Q: The target is the bacteriophage lambda Replication protein O N-terminal domain-containing protein from Collinsella, or possibly one domain of it: MSELPSISDIFSDDVNEQRKIKGKMDKANFISVPEWACCVTTVAAERLILGLVWKFGKPSTNKKAMGFYAKSKWIEEHYHLSKNTISRAHTSLKKKRYIQKAGDGSWMLNYAAIYRAAVENGWEPPKS

The starting design is a 76-residue minibinder: SIRRFLRRQIRRNKRALDRVTAAMNAYIDATEPILEGLDDDSEEAKAIFDTQAGYFYAVNAIFFRIKYLERLLEAA

Co-folded model of the target and the binder:
């Protein structure tokens, strides 16, 4: 019976704690910034907003589906972008016709405009 | 032949996409000055947003149909 942990026990506990912390971090929510978003804008905030609308926004062909409420307040609170940064990014993406607000306040993508622009700028869509 | 039919349908849908996109742009351009005078939460603004979004729904639907037809042609 050891009153002190062995070197092996200390190393094992440290590895177990690392695994536990990594497990918590791996379960956190995340946002994918797809390659095509990087092809249609160089502005980091615009890329993030495109990823948010793509993953959580209103589905483009299903009017009944509830779009993601990626409102400026929610984005500011969860992703720590300033209100002005979010507003400028929304305005720029709207002007480009890449996103549009619906009457319920949610956002949706223009897939045709984005797809065309991304391919023109070198995005290679996967086959199939 | 089925390939000729598919190519014709793709061309027709591409022209339709261009026409609906032009109509969408015209509507957005006409309604932006009106929206500048409205609160985003007003019922008037929401109605305009819904119509603008309706054009996005239409454009997306046509675009997805074109991609589906292109996959069929590739397989034929």
């Amino acid at each position: 019976m050891s009153e002190l942990p062995s070197i092996s026990d200390i190393f094992s506990d440290d590895v177990n704690e690392q695994r536990k912390i990594k497990g918590k971090m791996d379960k956190a929510n995340f946002i994918s910034v797809p390659e095509w978003a990087c092809c249609v804008t160089t502005v980091a905030a615009e890329r993030l907003i495109l990823g948010l609308v793509w993953k959580f926004g209103k589905p483009s062909t299903n009017k009944k589906a509830m779009g993601f409420y990626a409102k400026s307040k929610w984005i500011e609170e969860h992703y720590h972008l300033s209100k002005n940064t979010i507003s400028r990014a929304h305005t720029s993406l709207k002007k480009k016709r890449y996103i549009q607000k619906a009457g319920d306040g949610s956002w949706m993508l223009n897939y045709a405009a984005i797809y065309r622009a991304a391919v023109e700028n070198g995005w290679e869509p996967p086959k199939s | 032949s089925i390939r000729r039919f598919l190519r014709r349908q793709i061309r027709r849908n591409k022209r339709a996409l261009d026409r609906v996109t032009a109509a969408m742009n015209a509507y957005i351009d006409a309604t932006e000055p009106i929206l500048e005078g409205l609160d985003d939460d007003s019922e008037e603004a929401k109605a305009i947003f819904d119509t603008q979004a309706g054009y996005f729904y239409a454009v997306n639907a046509i675009f997805f149909r074109i991609k589906y037809l292109e996959r069929l042609l590739e397989a034929a």

Where do they meet?

A: Mainly along target residues K94 to Y115, which span strands, loops and helices. The binder's second helix supplies most of the contacts, helped by its first helix and the connecting loop. All structures and binding effects here are computed predictions rather than measurements.

Q: Binder D50, in the second helix, hydrogen-bonds to the backbone of target G103. Does D50→Q make this a weaker binder?

A: Yes, a far weaker one by prediction. The variant has no reliable bound arrangement. Glutamine is longer and uncharged, so it may not reproduce the way aspartate meets that loop.

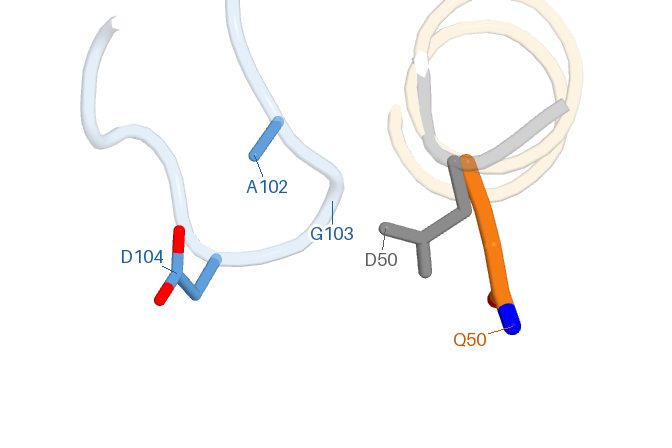
D50→Q beside target A102, G103 and D104, with the old side chain gray, the new one orange and target residues blue. These views use one predicted model apiece and draw its polar contacts as dashes; the discussion ignores those that don't recur across predictions.

Q: In the same helix, K46 rests against target G103, and Y57 against target K58, S60 through K63, and M108. K46→Y with Y57→L: keep or toss?

A: Toss; predicted binding worsens sharply, and the binder's placement becomes uncertain. A ring may fit poorly beside target G103, or leucine may suit the mostly polar surroundings badly. The two effects cannot be separated.

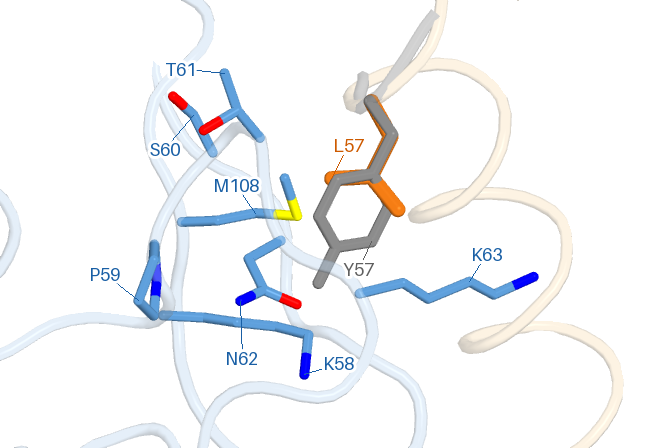
Y57→L with target K58 through K63 and M108.

Q: D29, in the binder's first helix, forms a salt bridge with target R97. Does binding survive D29→K intact?

A: Yes, essentially intact in the prediction, though the edit is not carried forward. Lysine makes no lasting target contact, which suggests this salt bridge contributes little, as is common for charge pairs exposed to water.

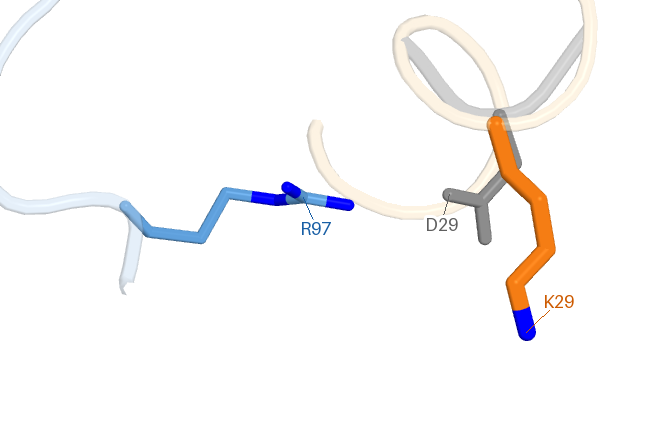
D29→K beside target R97.

Q: In the second helix, A61 has no steady partner, while F63 lies against target Y111, A112 and Y115. Might A61→E with F63→Y weaken binding?

A: Yes, the computed binding is much weaker, with no dependable pose. The added hydroxyl may sit badly in a largely nonpolar contact, but the new charge could also be responsible.

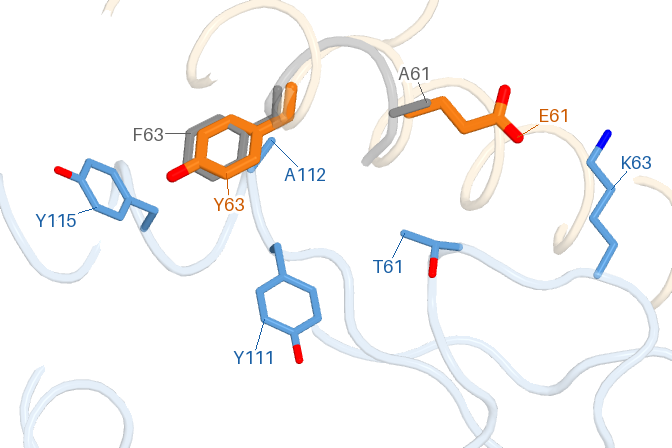
F63→Y and A61→E with target T61, K63, Y111, A112 and Y115.

Q: What about F63→T alone, at that same contact with target Y111, A112 and Y115: keep or toss?

A: Toss; binding is expected to fall steeply, and no convincing complex emerges. Threonine is small and polar, and probably cannot cover the surface that the phenyl ring does.

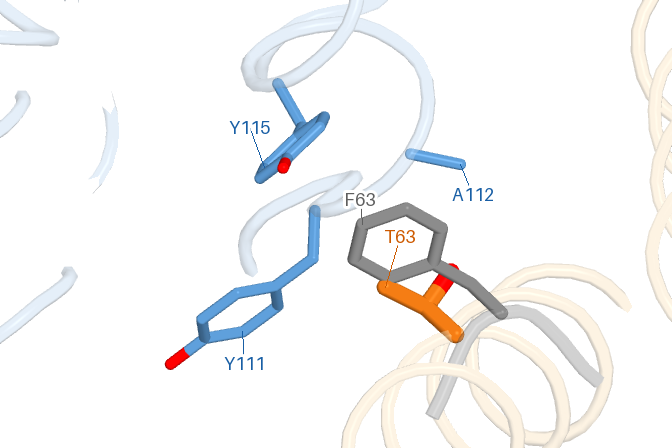
F63→T facing target Y111, A112 and Y115.

Q: First-helix E32 only grazes target K94, while binder Y57 leans on target K58, S60 through K63, and M108. Does binding survive E32→D with Y57→K?

A: Yes, and it is predicted to improve, making this the best design so far. Binder K57 touches only target M108, and binder D32 has no steady contact in this variant. Binder N60 also loses its contact with target S60, as does binder F64 with target T61. The contacts do not explain the gain, and neither edit can take sole credit, but broad contact with target K58 through K63 seems dispensable.

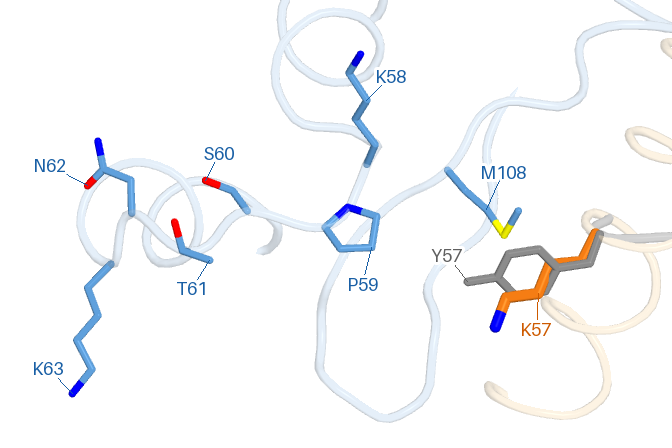
Y57→K with target K58 through K63 and M108.

Q: With both edits carried forward, first-helix M24 just brushes target N110. Does M24→Y make the binder weaker?

A: Yes, far weaker in the prediction. The tyrosine gains a hydrogen bond to target Q100, but binder Q52 stops packing against that residue, and binder F56 loses contact with target R97. The bulky ring seems to disturb its neighbours by more than the new bond repays.

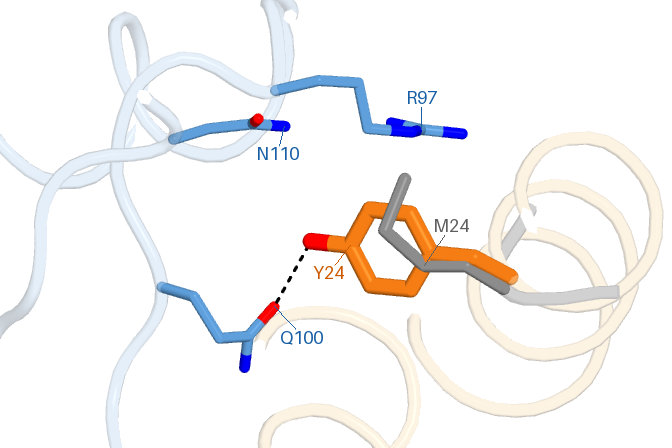
M24→Y near target R97, Q100 and N110.

Q: F63→W enlarges the binder ring that meets target Y111, A112 and Y115. Keep or toss?

A: Toss; modelled binding worsens. Tryptophan touches the same residues, so the contacts alone give no reason. Since threonine also fails here, the patch may prefer phenylalanine's particular size and shape.

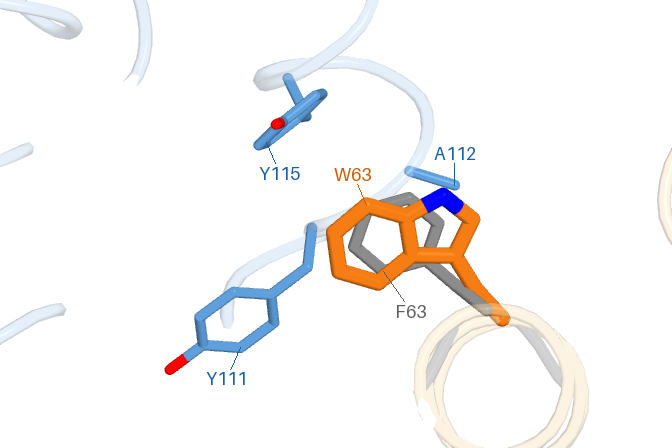
F63→W facing target Y111, A112 and Y115.

Q: N25, in the binder's first helix, hydrogen-bonds to target R97. Does binding come through N25→K intact?

A: No, it is predicted to weaken greatly. Lysine finds no stable partner, so the hydrogen bond goes and a positive charge arrives near the arginine. Lysine is tolerated at binder position 29, so the lost bond or the exact location of the charge probably matters more than net charge.

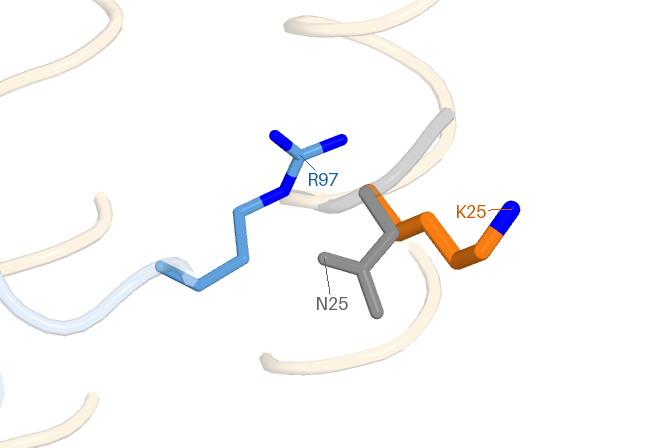
N25→K beside target R97.

Q: One helical turn along, binder I28 packs against target R97. Would I28→T give a weaker binder?

A: Not weaker, just about equivalent by prediction, so I28 stays. Threonine still rests against target R97, which suggests that a smaller branched side chain is enough for this contact.

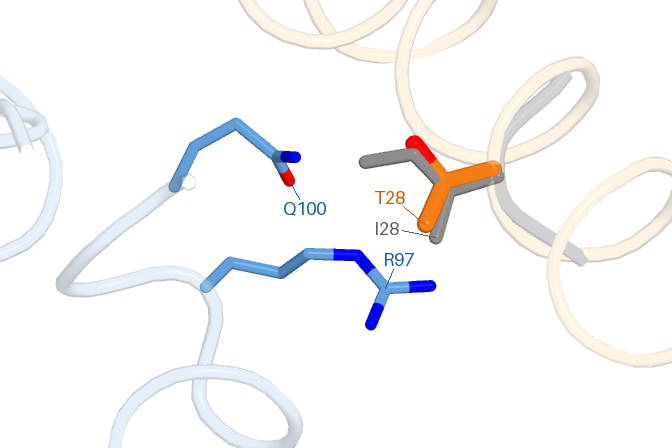
I28→T near target R97 and Q100.

Q: Second-helix F64 touches target Y111. F64→L: keep or toss, binding-wise?

A: Toss; computed binding worsens. Leucine makes no consistent contact with the target. It is still hydrophobic, but apparently lacks the reach or flat face needed to meet the tyrosine.

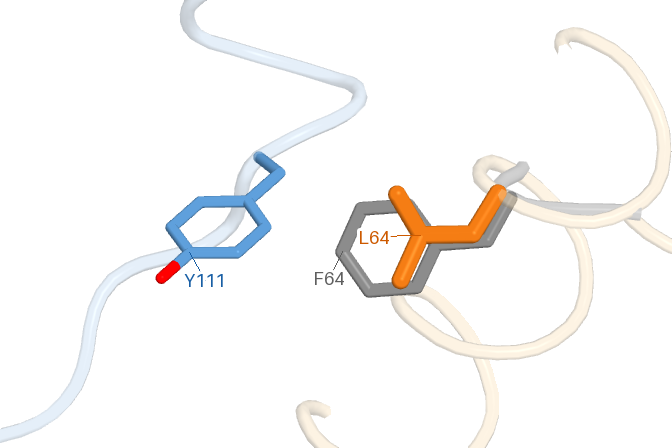
F64→L beside target Y111.

Q: F56, midway along the second helix, sits against target R97, I99, Q100, M108, L109 and N110. Does binding survive F56→Y intact?

A: Yes, and predicted binding improves, so Y56 joins the best design so far. The ring keeps all those contacts and adds hydrogen bonds to the backbone of target R97 and I99. Burying a hydroxyl costs it its bonds to water, and here well-placed backbone partners likely repay that cost while the packing is preserved.

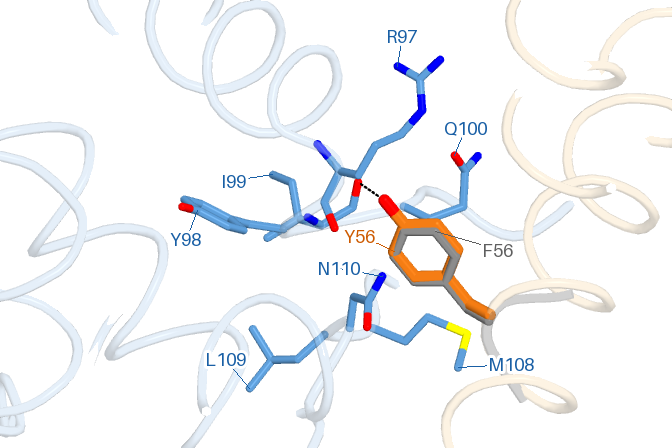
F56→Y among target R97 through Q100 and M108 through N110.

Q: On that design, binder I28 contacts target R97 and binder K46 contacts target G103. Does I28→P with K46→M weaken binding?

A: Yes, severely in the prediction, leaving no trustworthy pose. Proline lacks the backbone hydrogen that a helix needs and may distort the first helix, although methionine's share is unknown.

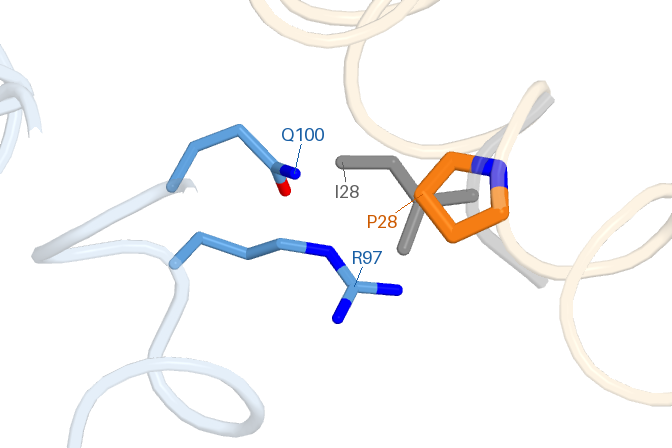
I28→P near target R97 and Q100.

Q: Second-helix A53 sits against target A102, and F63 against target Y111, A112 and Y115. A53→V with F63→Y: keep or toss?

A: Toss; expected binding is far worse, and the binder cannot be placed reliably. Valine may crowd a close approach to the target strand, the hydroxyl may upset the aromatic contact, or both.

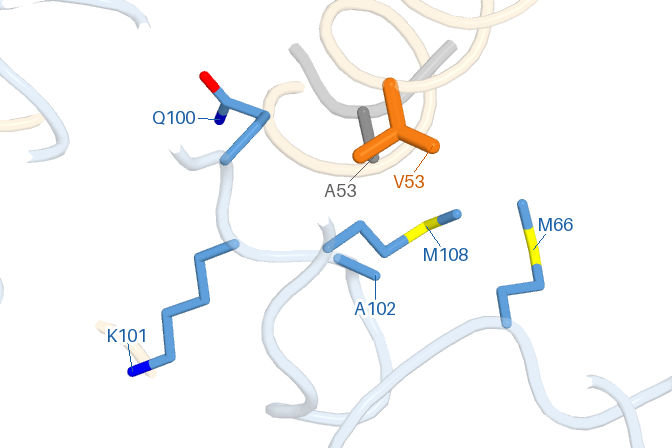
A53→V with target M66, Q100, K101, A102 and M108.

Q: Binder Y56 bonds to the backbone of target R97 and I99. A turn away, N60 bonds to the backbone of target L109 and Y111 and packs against the latter. Does binding survive Y56→F with N60→W?

A: No, modelled binding drops heavily, with no credible complex. Going back to phenylalanine gives up the earlier gain, but that residue supports a bound pose in previous designs. Tryptophan is therefore the likelier cause of the collapse, being too bulky to stand in for a small amide and unable to match its hydrogen bonding.

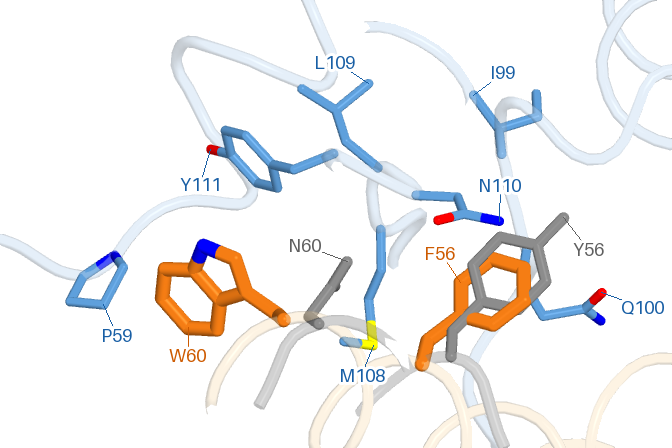
Y56→F and N60→W with target I99, Q100 and M108 through Y111.

Q: F49, in the second helix, lies on target K101 and A102. Is the binder weaker with F49→Y?

A: Not weaker, just about the same in predicted binding, and F49 is retained. Tyrosine covers the same residues without gaining a hydrogen bond to the target, so its hydroxyl may simply remain in water.

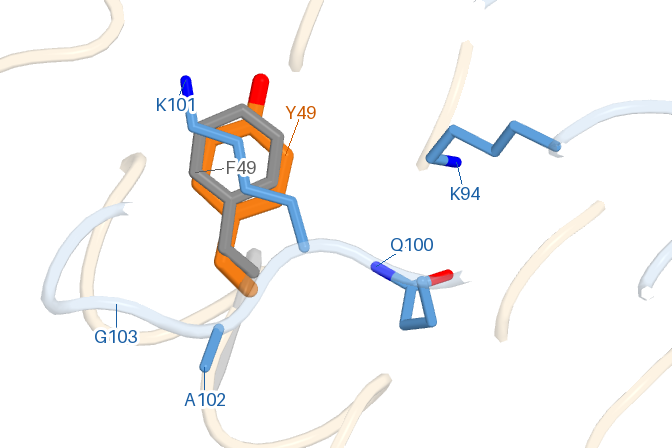
F49→Y with target K94 and Q100 through G103.

Q: Back at the binder alanine touching target A102, is A53→L alone one to keep or toss?

A: Toss; predicted binding is much worse, and no clear docking remains. Together with the valine-containing variant, this suggests there is room for little more than a methyl group between the helix and the target.

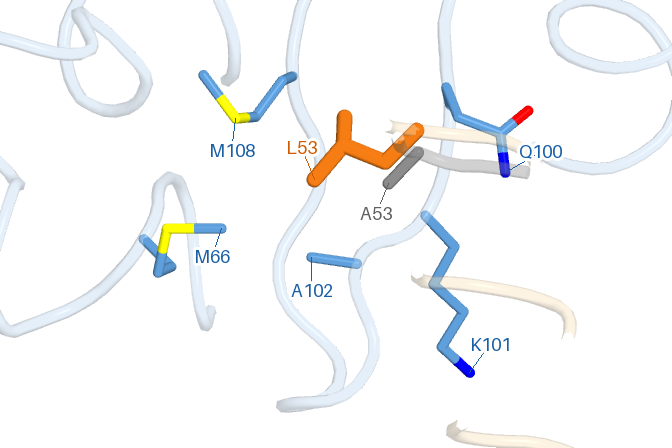
A53→L with target M66, Q100, K101, A102 and M108.

Q: Binder I28 packs against target R97, and binder D29 pairs with its charge. Does binding survive I28→E with D29→W intact?

A: No, it is computed to weaken greatly. Binder E28 packs against target R97 and forms its own salt bridge to it, but W29 has no steady partner, and binder Y56 loses its packing against that arginine. The new pairing may draw the arginine away from the ring, or the tryptophan may be disruptive.

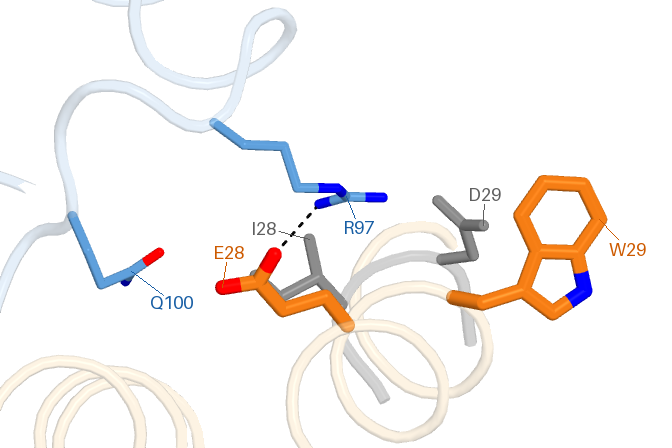
I28→E and D29→W near target R97 and Q100.

Q: Binder D50 bonds to the backbone of target G103, and binder F63 meets target Y111, A112 and Y115. Does D50→G with F63→Y make a weaker binder?

A: Yes, a far weaker one by prediction, without a well-defined pose. Glycine removes the hydrogen-bonding side chain and tends to loosen helices. Every variant containing F63→Y fares badly, but that edit never appears alone, so its own cost is uncertain.

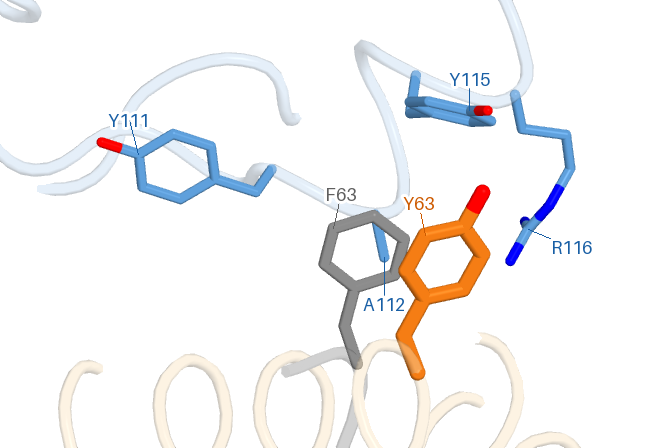
F63→Y with target Y111, A112, Y115 and R116.

Q: Which design comes out best overall?

A: The one carrying E32→D, F56→Y and Y57→K: SIRRFLRRQIRRNKRALDRVTAAMNAYIDATDPILEGLDDDSEEAKAIFDTQAGYYKAVNAIFFRIKYLERLLEAA

Its predicted binding is far better than the starting design's, and its interface is modelled with confidence. In this complex, binder D32 forms a salt bridge with target K94, although that contact is not steady when the edit first appears.

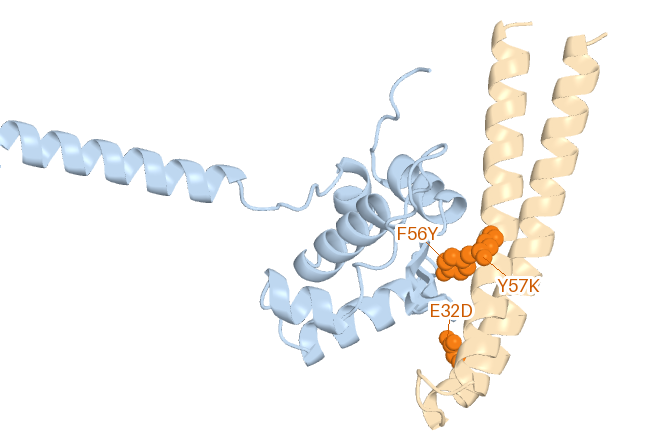
The whole final complex, with the target pale blue, the binder pale orange and side chains that differ from the start as orange spheres.

Q: So what does this target want from a binder?

A: The predictions favor a second helix that combines close packing with hydrogen bonds to the target's backbone. Tyrosine at binder position 56 is the clearest gain, reaching the backbone of target R97 and I99. The short polar side chains of binder D50 and N60 appear to serve a similar purpose, though the evidence for N60 comes from paired edits. Binder position 53 does best as a small alanine, and positions 63 and 64 as phenylalanines against the target helix bearing Y111. On the first helix, the predictions favor keeping N25 for its bond to target R97. Binder D32 and K57 are supported only as a pair.

There is some latitude at binder positions 28, 29 and 49, which accept threonine, lysine and tyrosine respectively. The predictions argue against extra bulk at 24, 53 and probably 60, against shrinking or enlarging the ring at 63, and, less directly, against proline or glycine within the helices. They also disfavor gaining a hydrogen bond or salt bridge at the expense of the packing around target R97 and Q100.